Fitting an antibody to an acidic, partly greasy patch on a glyoxalase-family protein

This site poses a problem of mixed chemistry. Acidic side chains, which are costly to bury without a polar partner, lie among leucines, valines and histidines on a surface of helices and loops. The target is a putative glyoxalase/bleomycin resistance protein/dioxygenase superfamily protein from Pseudomonadota, and the binder is an antibody Fv. All the structures and binding outcomes here are computed, and none is measured.

Target sequence: MASVRVVGTNHTSFTVRSLDRAIALFRDGLGFEMLSKGPRDPAAIQAITGVVGGDVTIAFLQGPSHRVELIEYHAPAARGSSAPRPCDSGFAHLALDVDDMDTALVVAHEHGLGLLGAVYVIDQGPNAGRRVAYFRDDNGLTLEFLEAKA

Starting Fv: VH: EVQLLESGGGVVQPGGSLRLSCAASGFTFSKYSMNWVRQAPGRGLEWVSAILPSTSSTYYADSVKGRFTISRDNSKNTLYLQMNSLRAEDTAVYYCAKGLGVTKKKGEYIFESYWGQGTLVTVSS VL: DIVMTQSPLSLPVTPGEPASISCRSSQSRGPGGQLSLLDWYLQKPGQSPQLLIYLVSKRLSGVPDRFSGSGSGTDFTLKISRVEAEDVGVYYCMQLEQFPYTFGQGTRLEIK

Predicted complex (target, then binder):
């Protein structure tokens, strides 16, 4: 059987309504390090993504073990926004391990993230005893926080 | 020591304008959302507006939408509320508030909330 | 908007006796949840509001342990196990779950 060899995970990307708001969340709220921020050539964006006339600003931020890419499109004018529920096809989220759920709730709130459900204590499996919660903002992000074991 | 000091209140006629300021010190201002909360004489608390650490994310109570504009200048550690088209029902003490926030000191998370002393806005003929 | 409804609006209490203040939200979080970002404030006479309880049940540092918060569904409760004279003032619940943020009407706690 032949398959390509994946050699690592490079990043997770989010398209957001406001890049500066998303940067504030990850850098100031979650302690990620800003690596870069800048525009990209619309011709390169079209070649890579198929989006015609894409005028973007992209930021990369580095977490302890993972890198995120945050993208704001300024064009094309015909842009949608979506808030798929966890049960809707196409839903995706990023899960991050956090050291304390109460702190995570306060930080998420400071940055405009709201709980989708409740904070839940996992009762079975390898994550038993850890607290978990889903958060969404009106900027296009859905995050899951999973509290590390004491 | 955290301080929030409101200024800019006063007496104004209906239809007039005022700009409130809140000078902040003792914390990293740019990392926290900031709020305006008001209290009419003899009445309860009413949330007015919030601004997230990003200066582009602002929210307003329905009673003030289109008339009030919240802003912040992180380089001056100052929160603002521009109030236009003032009405008698806007008469209140206006509080600047750093709602619940968390800081890390000596390896511990510290949860804190701070409110200013308020500034009085009176809208009357 | 989420409407927060407090009961009672006036609460005369004898010192040393317990007190209980109810706050009900007009909305719940969907199946399996309740509001998590629910604060309780005390405004003492002539003072700015001060936070007592955050995240439904967590006491802010320096708040006496006679204060406790709880919630179930859309119903939230602040309890004071033994009221002291310094507890006089107006108590507000506040939801921070979604914009616009909203307060309850306030409960005036007074000594009989």
């Amino acid at each position: 059987m032949a398959s390509v060899r994946v050699v690592g995970t490079n990043h997770t990307s989010f398209t957001v309504r406001s890049l500066d708001r998303a940067i504030a969340l990850f850098r100031d709220g979650l302690g990620f390090e800003m690596l870069s921020k800048g525009p990209r050539d619309p011709a390169a964006i079209q070649a890579i993504t198929g989006v015609v006339g894409g005028d973007v600003t992209i930021a990369f931020l580095q977490g302890p073990s993972h890198r995120v890419e945050l993208i704001e499109y300024h064009a094309p004018a015909a842009r949608g926004s979506s808030a798929p529920r966890p049960c809707d096809s196409g839903f995706a989220h990023l899960a991050l391990d956090v050291d304390d759920m109460d702190t995570a709730l306060v930080v998420a709130h400071e940055h405009g993230l709201g709980l989708l459900g409740a904070v839940y204590v996992i009762d079975q499996g390898p994550n038993a005893g850890r607290r978990v919660a889903y958060f969404r903002d009106d900027n296009g992000l859905t995050l899951e926080f999973l509290e590390a074991k004491a | 020591e955290v301080q929030l000091l409101e200024s800019g209140g006063g007496v104004v006629q209906p239809g007039g304008s005022l700009r409130l300021s809140c000078a902040a010190s003792g914390f990293t201002f740019s990392k926290y959302s900031m709020n305006w909360v008001r209290q009419a004489p003899g009445r309860g608390l009413e949330w007015v507006s919030a601004i997230l650490p990003s200066t582009s994310s602002t929210y307003y109570a329905d009673s003030v939408k289109g008339r009030f504009t919240i802003s912040r200048d992180n380089s001056k550690n100052t929160l603002y509320l521009q109030m236009n088209s003032l009405r008698a029902e806007d008469t209140a003490v206006y509080y600047c508030a750093k709602g619940l926030g968390v800081t890390k000191k000596k390896g511990e998370y510290i949860f804190e909330s701070y409110w200013g002393q308020g500034t009085l806005v009176t809208v009357s003929s | 908007d989420i409407v927060m409804t407090q009961s009672p609006l006036s609460l005369p209490v004898t010192p040393g006796e317990p007190a209980s203040i109810s706050c009900r939200s007009s909305q719940s979080r969907g199946p399996g949840g309740q509001l998590s970002l629910l604060d309780w404030y005390l405004q003492k006479p002539g003072q700015s509001p001060q936070l007592l309880i955050y995240l439904v049940s967590k006491r802010l540092s320096g708040v006496p342990d006679r204060f406790s918060g709880s919630g179930s569904g859309t119903d939230f409760t602040l309890k004071i196990s033994r009221v002291e004279a310094e507890d006089v003032g107006v108590y507000y619940c506040m939801q921070l779950e979604q914009f616009p943020y909203t307060f309850g009407q306030g409960t005036r706690l007074e000594i009989k």

Antibody residues are marked HC (heavy chain) or LC (light chain) and numbered sequentially along each chain; unmarked residues are the target's. Each candidate is built on and compared with the incumbent, the best design so far.

The first candidate has glycine in place of HC Ser33, which hydrogen-bonds to Glu110, and threonine in place of LC Leu55, which rests on Asp102 and Leu105. Predicted binding is much weaker. No reliable pose emerges, so any explanation is tentative: glycine may loosen CDR-H1, and threonine offers less nonpolar surface.

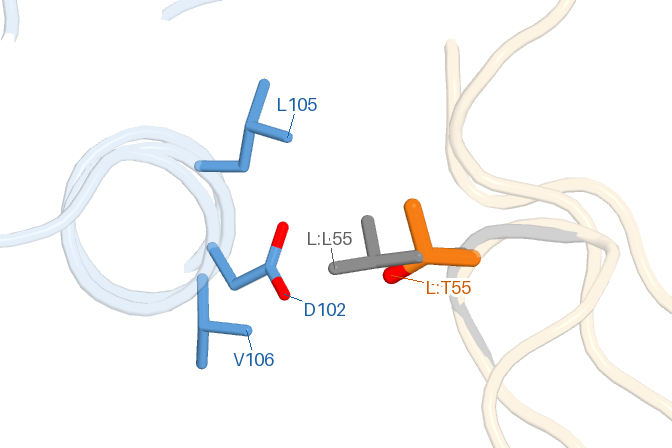
Threonine in place of LC Leu55, overlaid on the earlier pose near Asp102, Leu105 and Val106, with the old side chain gray, the new one orange and target residues blue. Each close-up shows one of several predicted models, with close polar atoms joined by dashes; the text counts only contacts that most of the models share.

Next come arginine in place of HC Tyr32, which grazes Glu110, and phenylalanine in place of LC Arg29, which has no lasting contact. The pair is predicted to be harmful. HC Arg32 forms a salt bridge with Glu110, but HC Ser33 loses a hydrogen bond to it, and LC Phe29 finds no partner. The new bridge may simply displace an existing interaction.

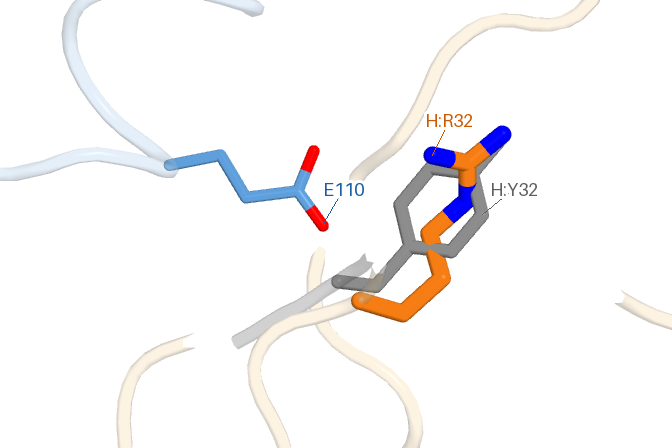
Arginine in place of HC Tyr32, with Glu110.

Another candidate puts phenylalanine in place of HC Lys31, which just brushes His111, and tryptophan in place of LC Tyr101, which lies against His109. The result is a predicted loss. HC Phe31 meets Asp28 and LC Trp101 stays on His109, while HC Tyr59 loses its hydrogen bond to Arg21. A nonpolar ring is probably a poor neighbor for a carboxylate.

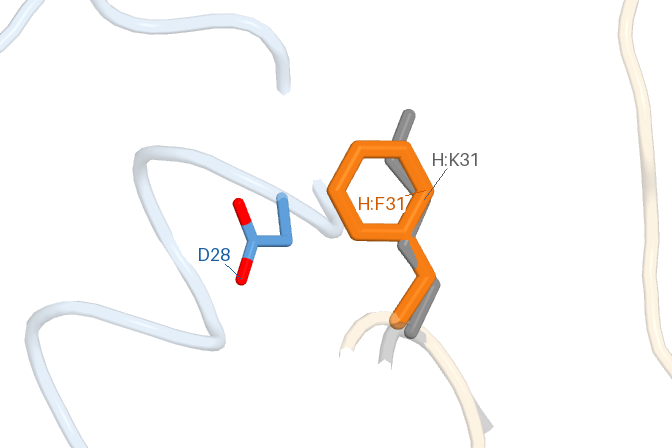
Phenylalanine in place of HC Lys31, with Asp28.

Now take phenylalanine in place of HC Gly99 and tyrosine in place of LC Ser36, where the old residues only skim Glu110 and Leu115, respectively. Predicted binding is stronger, and this becomes the incumbent. LC Tyr36 covers Leu115 and Val119 and hydrogen-bonds to the Val119 backbone, a natural fit for a greasy loop with exposed peptide groups. HC Phe99 makes no stable target contact, though it could help indirectly by supporting CDR-H3.

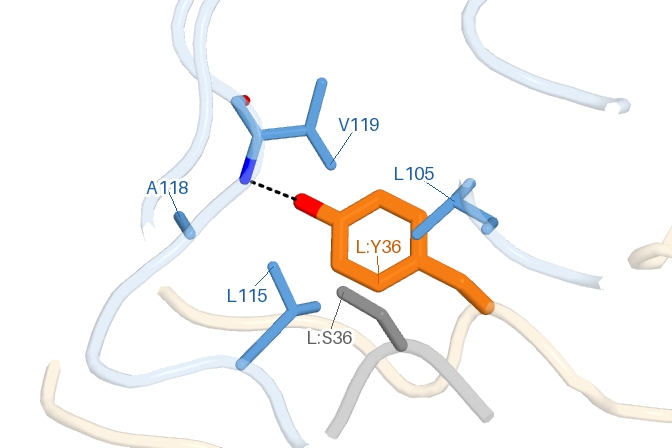
Tyrosine in place of LC Ser36, with Leu105, Leu115, Ala118 and Val119.

HC Tyr109 hydrogen-bonds to Asp99 and leans on it and Thr103, while LC Glu97 scarcely reaches Leu115. With phenylalanine in place of the first and arginine in place of the second, there is a large predicted loss. The ring still sits on Asp99, Asp100 and Thr103, and HC Lys104 gains a salt bridge to Asp99, but the hydrogen bond is gone. Covering acids without a hydroxyl is plausibly costly, although the charge reversal at LC Arg97, which touches nothing steadily, may contribute.

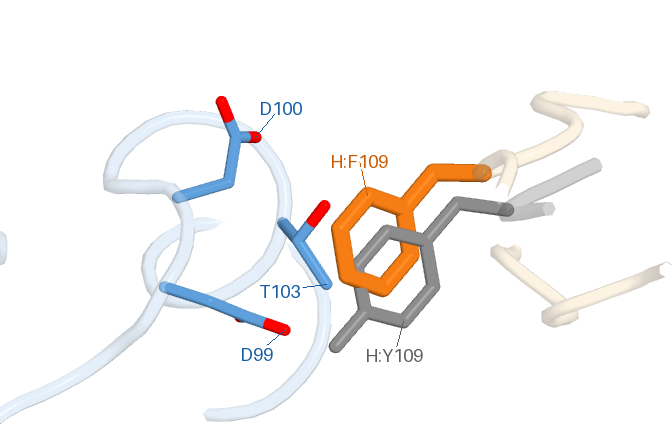
Phenylalanine in place of HC Tyr109, with Asp99, Asp100 and Thr103.

The following candidate carries serine in place of HC Pro53, which contacts His111, and phenylalanine in place of HC Leu100, which contacts Val106. These swaps are predicted to be severely damaging. HC Ser53 hardly reaches His111, HC Phe100 remains on Val106, and HC Tyr32 slips off Glu110. Such modest changes do not explain so large a drop; losing proline's restraint on CDR-H2 is one possibility.

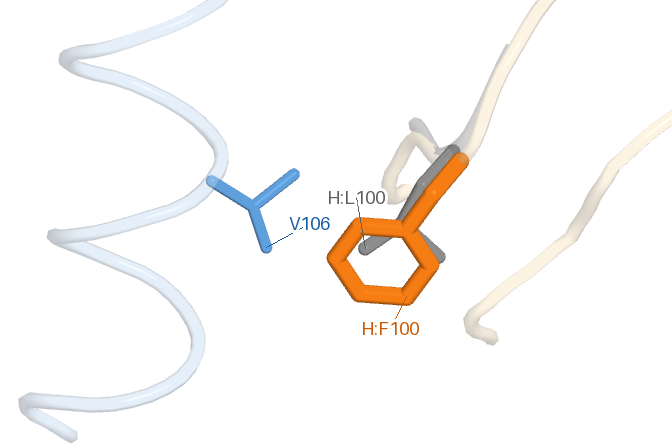
Phenylalanine in place of HC Leu100, with Val106.

Consider alanine in place of HC Ser33, which hydrogen-bonds to Glu110, with glutamate in place of HC Ser54, which touches Arg21. This gives a predicted gain, and both swaps are carried forward. HC Ala33 keeps the backbone hydrogen bond to Glu110, so the serine hydroxyl appears dispensable. HC Glu54 lies along Asp20 and Arg21, where the arginine's charge may suit it, although no salt bridge is seen.

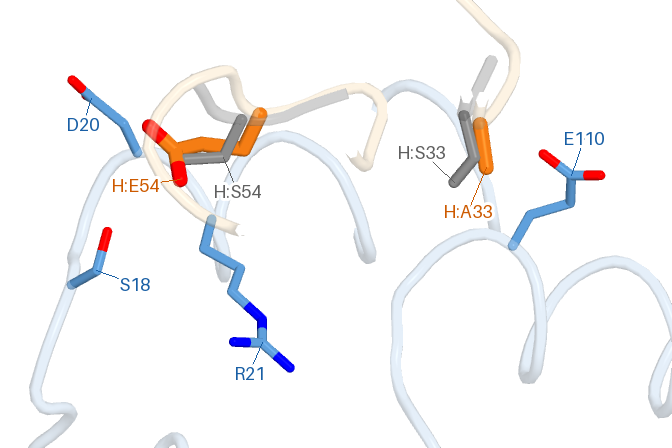
Glutamate in place of HC Ser54 and alanine in place of HC Ser33, with Ser18, Asp20, Arg21 and Glu110.

Phenylalanine then goes in place of both LC Leu55, now resting on Asp102, and LC Leu96, which sits on His109 and hydrogen-bonds to it through its backbone. Predicted binding is weaker. LC Phe55 spreads across Asp102, Leu105 and Val106, and LC Phe96 keeps the leucine's contacts, but LC Tyr36 leaves Ala118. The larger rings may shift the light chain out of a better fit.

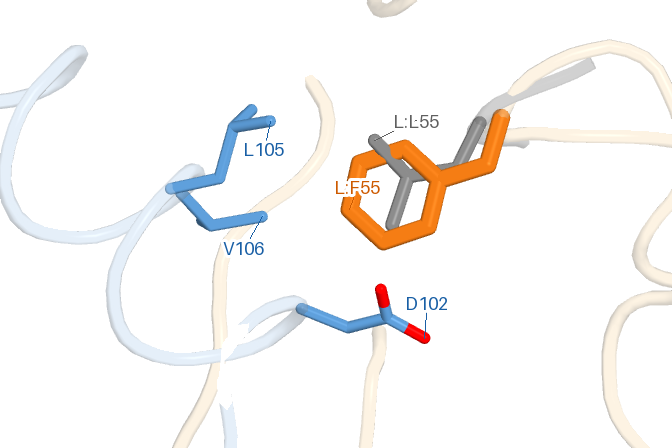
Phenylalanine in place of LC Leu55, with Asp102, Leu105 and Val106.

In CDR-H3, a candidate has isoleucine in place of HC Val102, which lies on Thr103 and Val106, and serine in place of HC Tyr109, which hydrogen-bonds to Asp99 and covers it, Asp100 and Thr103. The combination is predicted to be harmful. HC Ile102 keeps the valine's partners, but HC Ser109 loses touch with the target, and LC Tyr36 gives up Ala118 and its bond to Val119. Serine is probably too short to deliver a hydroxyl to Asp99.

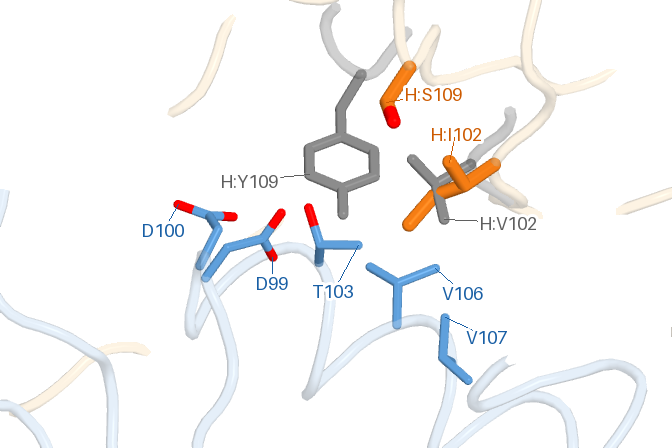
Isoleucine in place of HC Val102 and serine in place of HC Tyr109, with Asp99, Asp100, Thr103, Val106 and Val107.

Next is tyrosine in place of HC Gly101, which grazes Val106 and Glu110, with valine in place of LC Arg29, which in the incumbent lies on Leu115 and hydrogen-bonds to the backbones of Leu115 and Gly117. A predicted loss follows. HC Tyr101 only brushes Val106, and LC Val29 has no steady partner. Valine lacks both arginine's reach and its hydrogen-bond donors, a likely cost beside this loop.

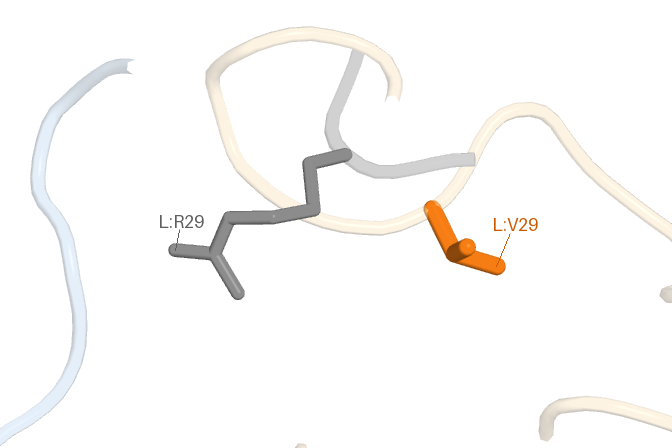
Valine in place of LC Arg29, with the old binder overlaid on the new pose and no target residue near enough to draw.

Another pairing is lysine in place of HC Glu54, which contacts Asp20 and Arg21, and asparagine in place of LC Leu96, which contacts His109. Predicted binding comes out weaker. HC Lys54 trades Arg21 for Ala24 while staying on Asp20, and LC Asn96 retains the backbone hydrogen bond to His109 without the packing. Repulsion from Arg21 and reduced cover of the histidine are both plausible causes.

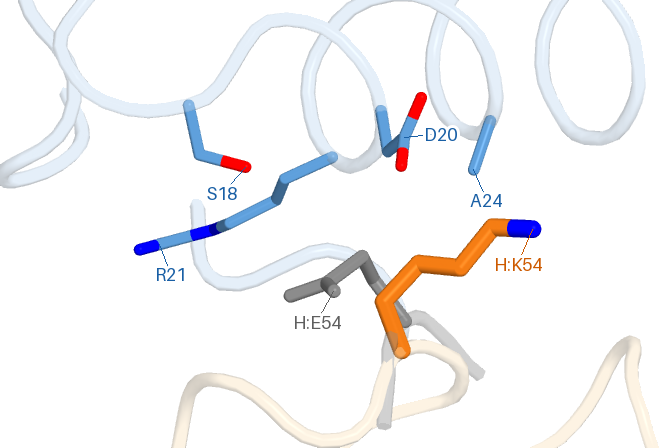
Lysine in place of HC Glu54, with Ser18, Asp20, Arg21 and Ala24.

Now comes serine in place of HC Tyr32, only lightly touching Glu110, and glycine in place of HC Thr55, which has no regular contact. The swaps are predicted to be advantageous, and the candidate takes over as incumbent. Neither new residue gains a contact, but HC Lys31 settles on Asp28, HC Ala33 on Glu110 and HC Leu52 on Arg21, while HC Pro53 eases off His111. Smaller residues may let these loops seat their neighbors better.

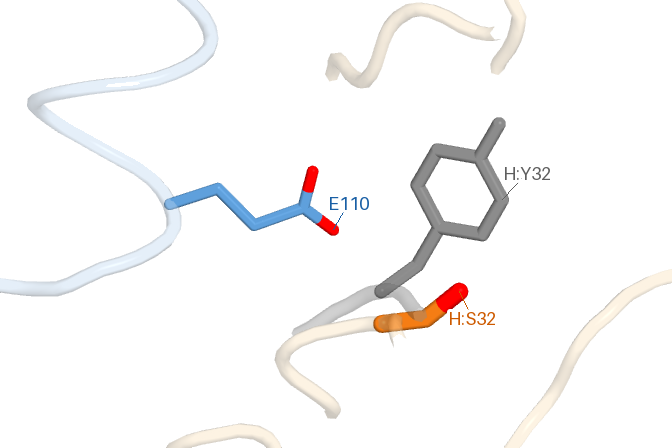
Serine in place of HC Tyr32, with Glu110.

HC Leu52 rests on Arg21, and LC Tyr36 covers Leu115, Ala118 and Val119, hydrogen-bonding to the Val119 backbone. Phenylalanine in place of the leucine and glutamine in place of the tyrosine bring a predicted loss. HC Phe52 adds Gly112, but HC Ala33 packs less against Glu110, and LC Gln36 loses Ala118 and the hydrogen bond. A flexible amide seems a poor substitute for a ring on this greasy loop.

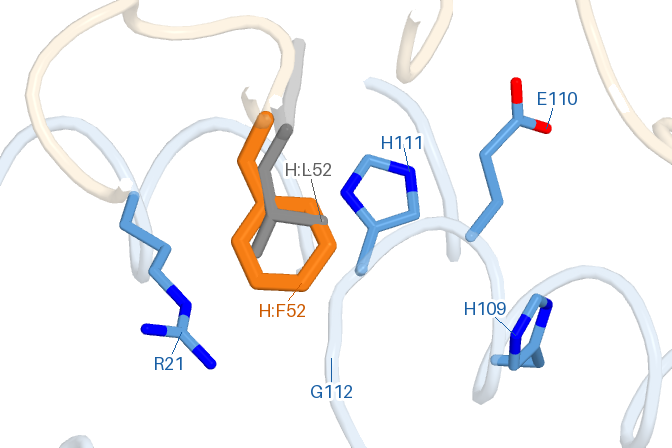
Phenylalanine in place of HC Leu52, with Arg21, His109, Glu110, His111 and Gly112.

The next candidate has isoleucine in place of both HC Pro53, now just skimming Glu110 and His111, and LC Leu37, which lies against His109. This is predicted to be damaging. HC Ile53 grazes His111, LC Ile37 stays on His109, and HC Lys31 even gains a salt bridge to Asp28. The contacts leave the result unexplained, though removing this proline again accompanies a loss.

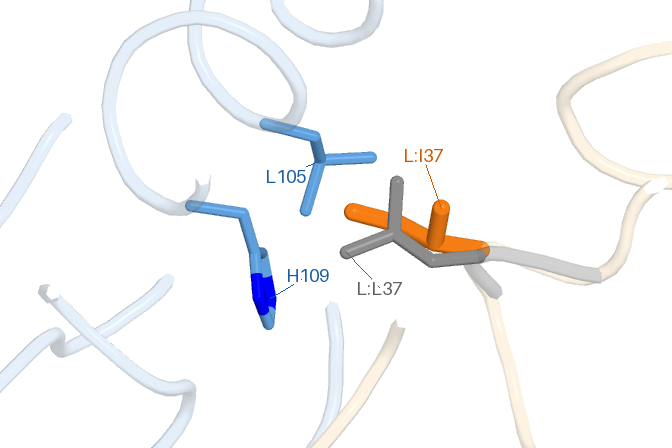
Isoleucine in place of LC Leu37, with Leu105 and His109.

Then there is aspartate in place of HC Leu100, which sits on Val106, with lysine in place of LC Tyr101, which both lies on and hydrogen-bonds to His109. The pair is predicted to be tolerated, with no real change, and the incumbent stays. HC Asp100 barely meets Val106 and Glu110, LC Lys101 and LC Leu96 lose His109, and HC Tyr59 loses its bond to Arg21. LC Glu97 moves onto His109, but the contacts hardly explain why so much can go.

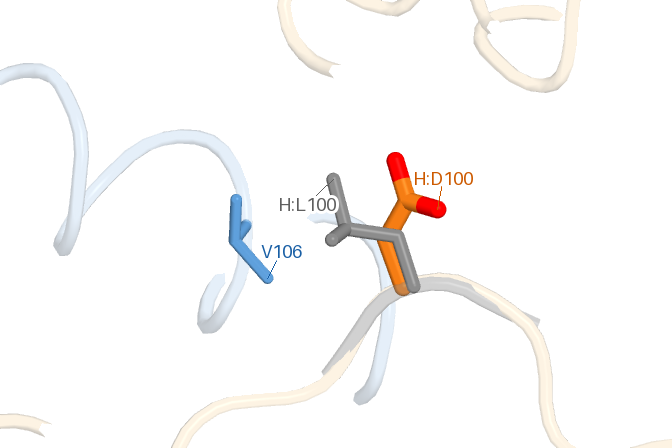
Aspartate in place of HC Leu100, with Val106.

Take tyrosine in place of HC Ala33, which nestles against Glu110 and bonds to it through its backbone, and tryptophan in place of HC Tyr59, which hydrogen-bonds to Arg21. Predicted binding is weaker. HC Tyr33 touches His109 and Glu110 without that backbone bond, and the incumbent's salt bridge from HC Lys98 to Glu110 disappears. HC Trp59 and HC Ser57 both lose Arg21. Added bulk probably disrupts the polar pairings at both spots.

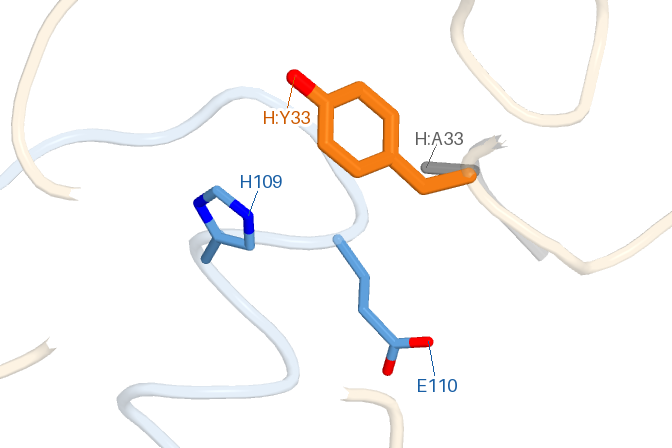
Tyrosine in place of HC Ala33, with His109 and Glu110.

A light-chain candidate has isoleucine in place of LC Leu55, now on Asp102 and Val106, and histidine in place of LC Tyr101, still bonded to His109. The swaps are predicted to be harmless but bring no gain, so they are not kept. LC Ile55 retains only Asp102, and LC His101 scarcely touches His109. Isoleucine preserves leucine's size and greasiness, and the tyrosine's contacts again look dispensable.

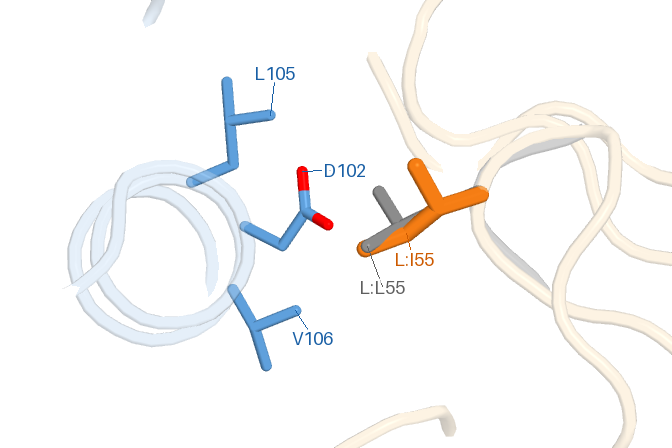
Isoleucine in place of LC Leu55, with Asp102, Leu105 and Val106.

The best design overall carries HC Ser32, Ala33, Glu54, Gly55 and Phe99, plus LC Tyr36. Its predicted binding is much stronger than the starting design's, and its interface is modelled with confidence.

Final Fv: VH: EVQLLESGGGVVQPGGSLRLSCAASGFTFSKSAMNWVRQAPGRGLEWVSAILPEGSSTYYADSVKGRFTISRDNSKNTLYLQMNSLRAEDTAVYYCAKFLGVTKKKGEYIFESYWGQGTLVTVSS VL: DIVMTQSPLSLPVTPGEPASISCRSSQSRGPGGQLYLLDWYLQKPGQSPQLLIYLVSKRLSGVPDRFSGSGSGTDFTLKISRVEAEDVGVYYCMQLEQFPYTFGQGTRLEIK

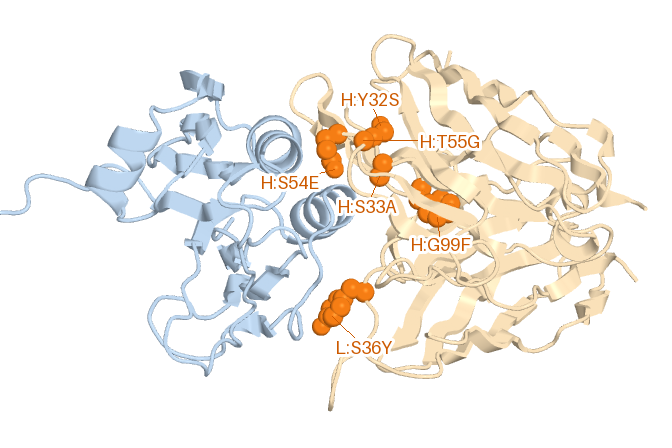
The whole final complex, with the target pale blue, the binder pale orange and side chains that differ from the start as orange spheres.

So what does this target want? Every swap came paired, so individual credit is inferred. On the greasy loop from Leu115 to Val119, the predictions favor long side chains that pack and also hydrogen-bond to backbone, namely LC Tyr36 and LC Arg29. At Asp99 they favor a ring with a hydroxyl, HC Tyr109. Around Glu110 they favor small residues, HC Ser32 and HC Ala33, with HC Lys98 supplying the countercharge. Arg21 is best met by HC Leu52, the acidic HC Glu54, and the hydroxyls of HC Ser57 and HC Tyr59.

Along the helix, HC Leu100, HC Val102 and HC Phe111 cover Thr103 and Val106 between them, LC Lys58 pairs with Asp102, and LC position 55 suits a medium aliphatic residue. LC Leu37 and LC Leu96 cover His109. HC Leu100 and LC Tyr101 appear replaceable in some combinations.

The predictions lean against removing HC Pro53, putting glycine or tyrosine at HC position 33, enlarging the contacting leucines to phenylalanine, and setting bare nonpolar rings against acids. They favor preserving the existing hydrogen bonds over adding a salt bridge or extra contact at their expense.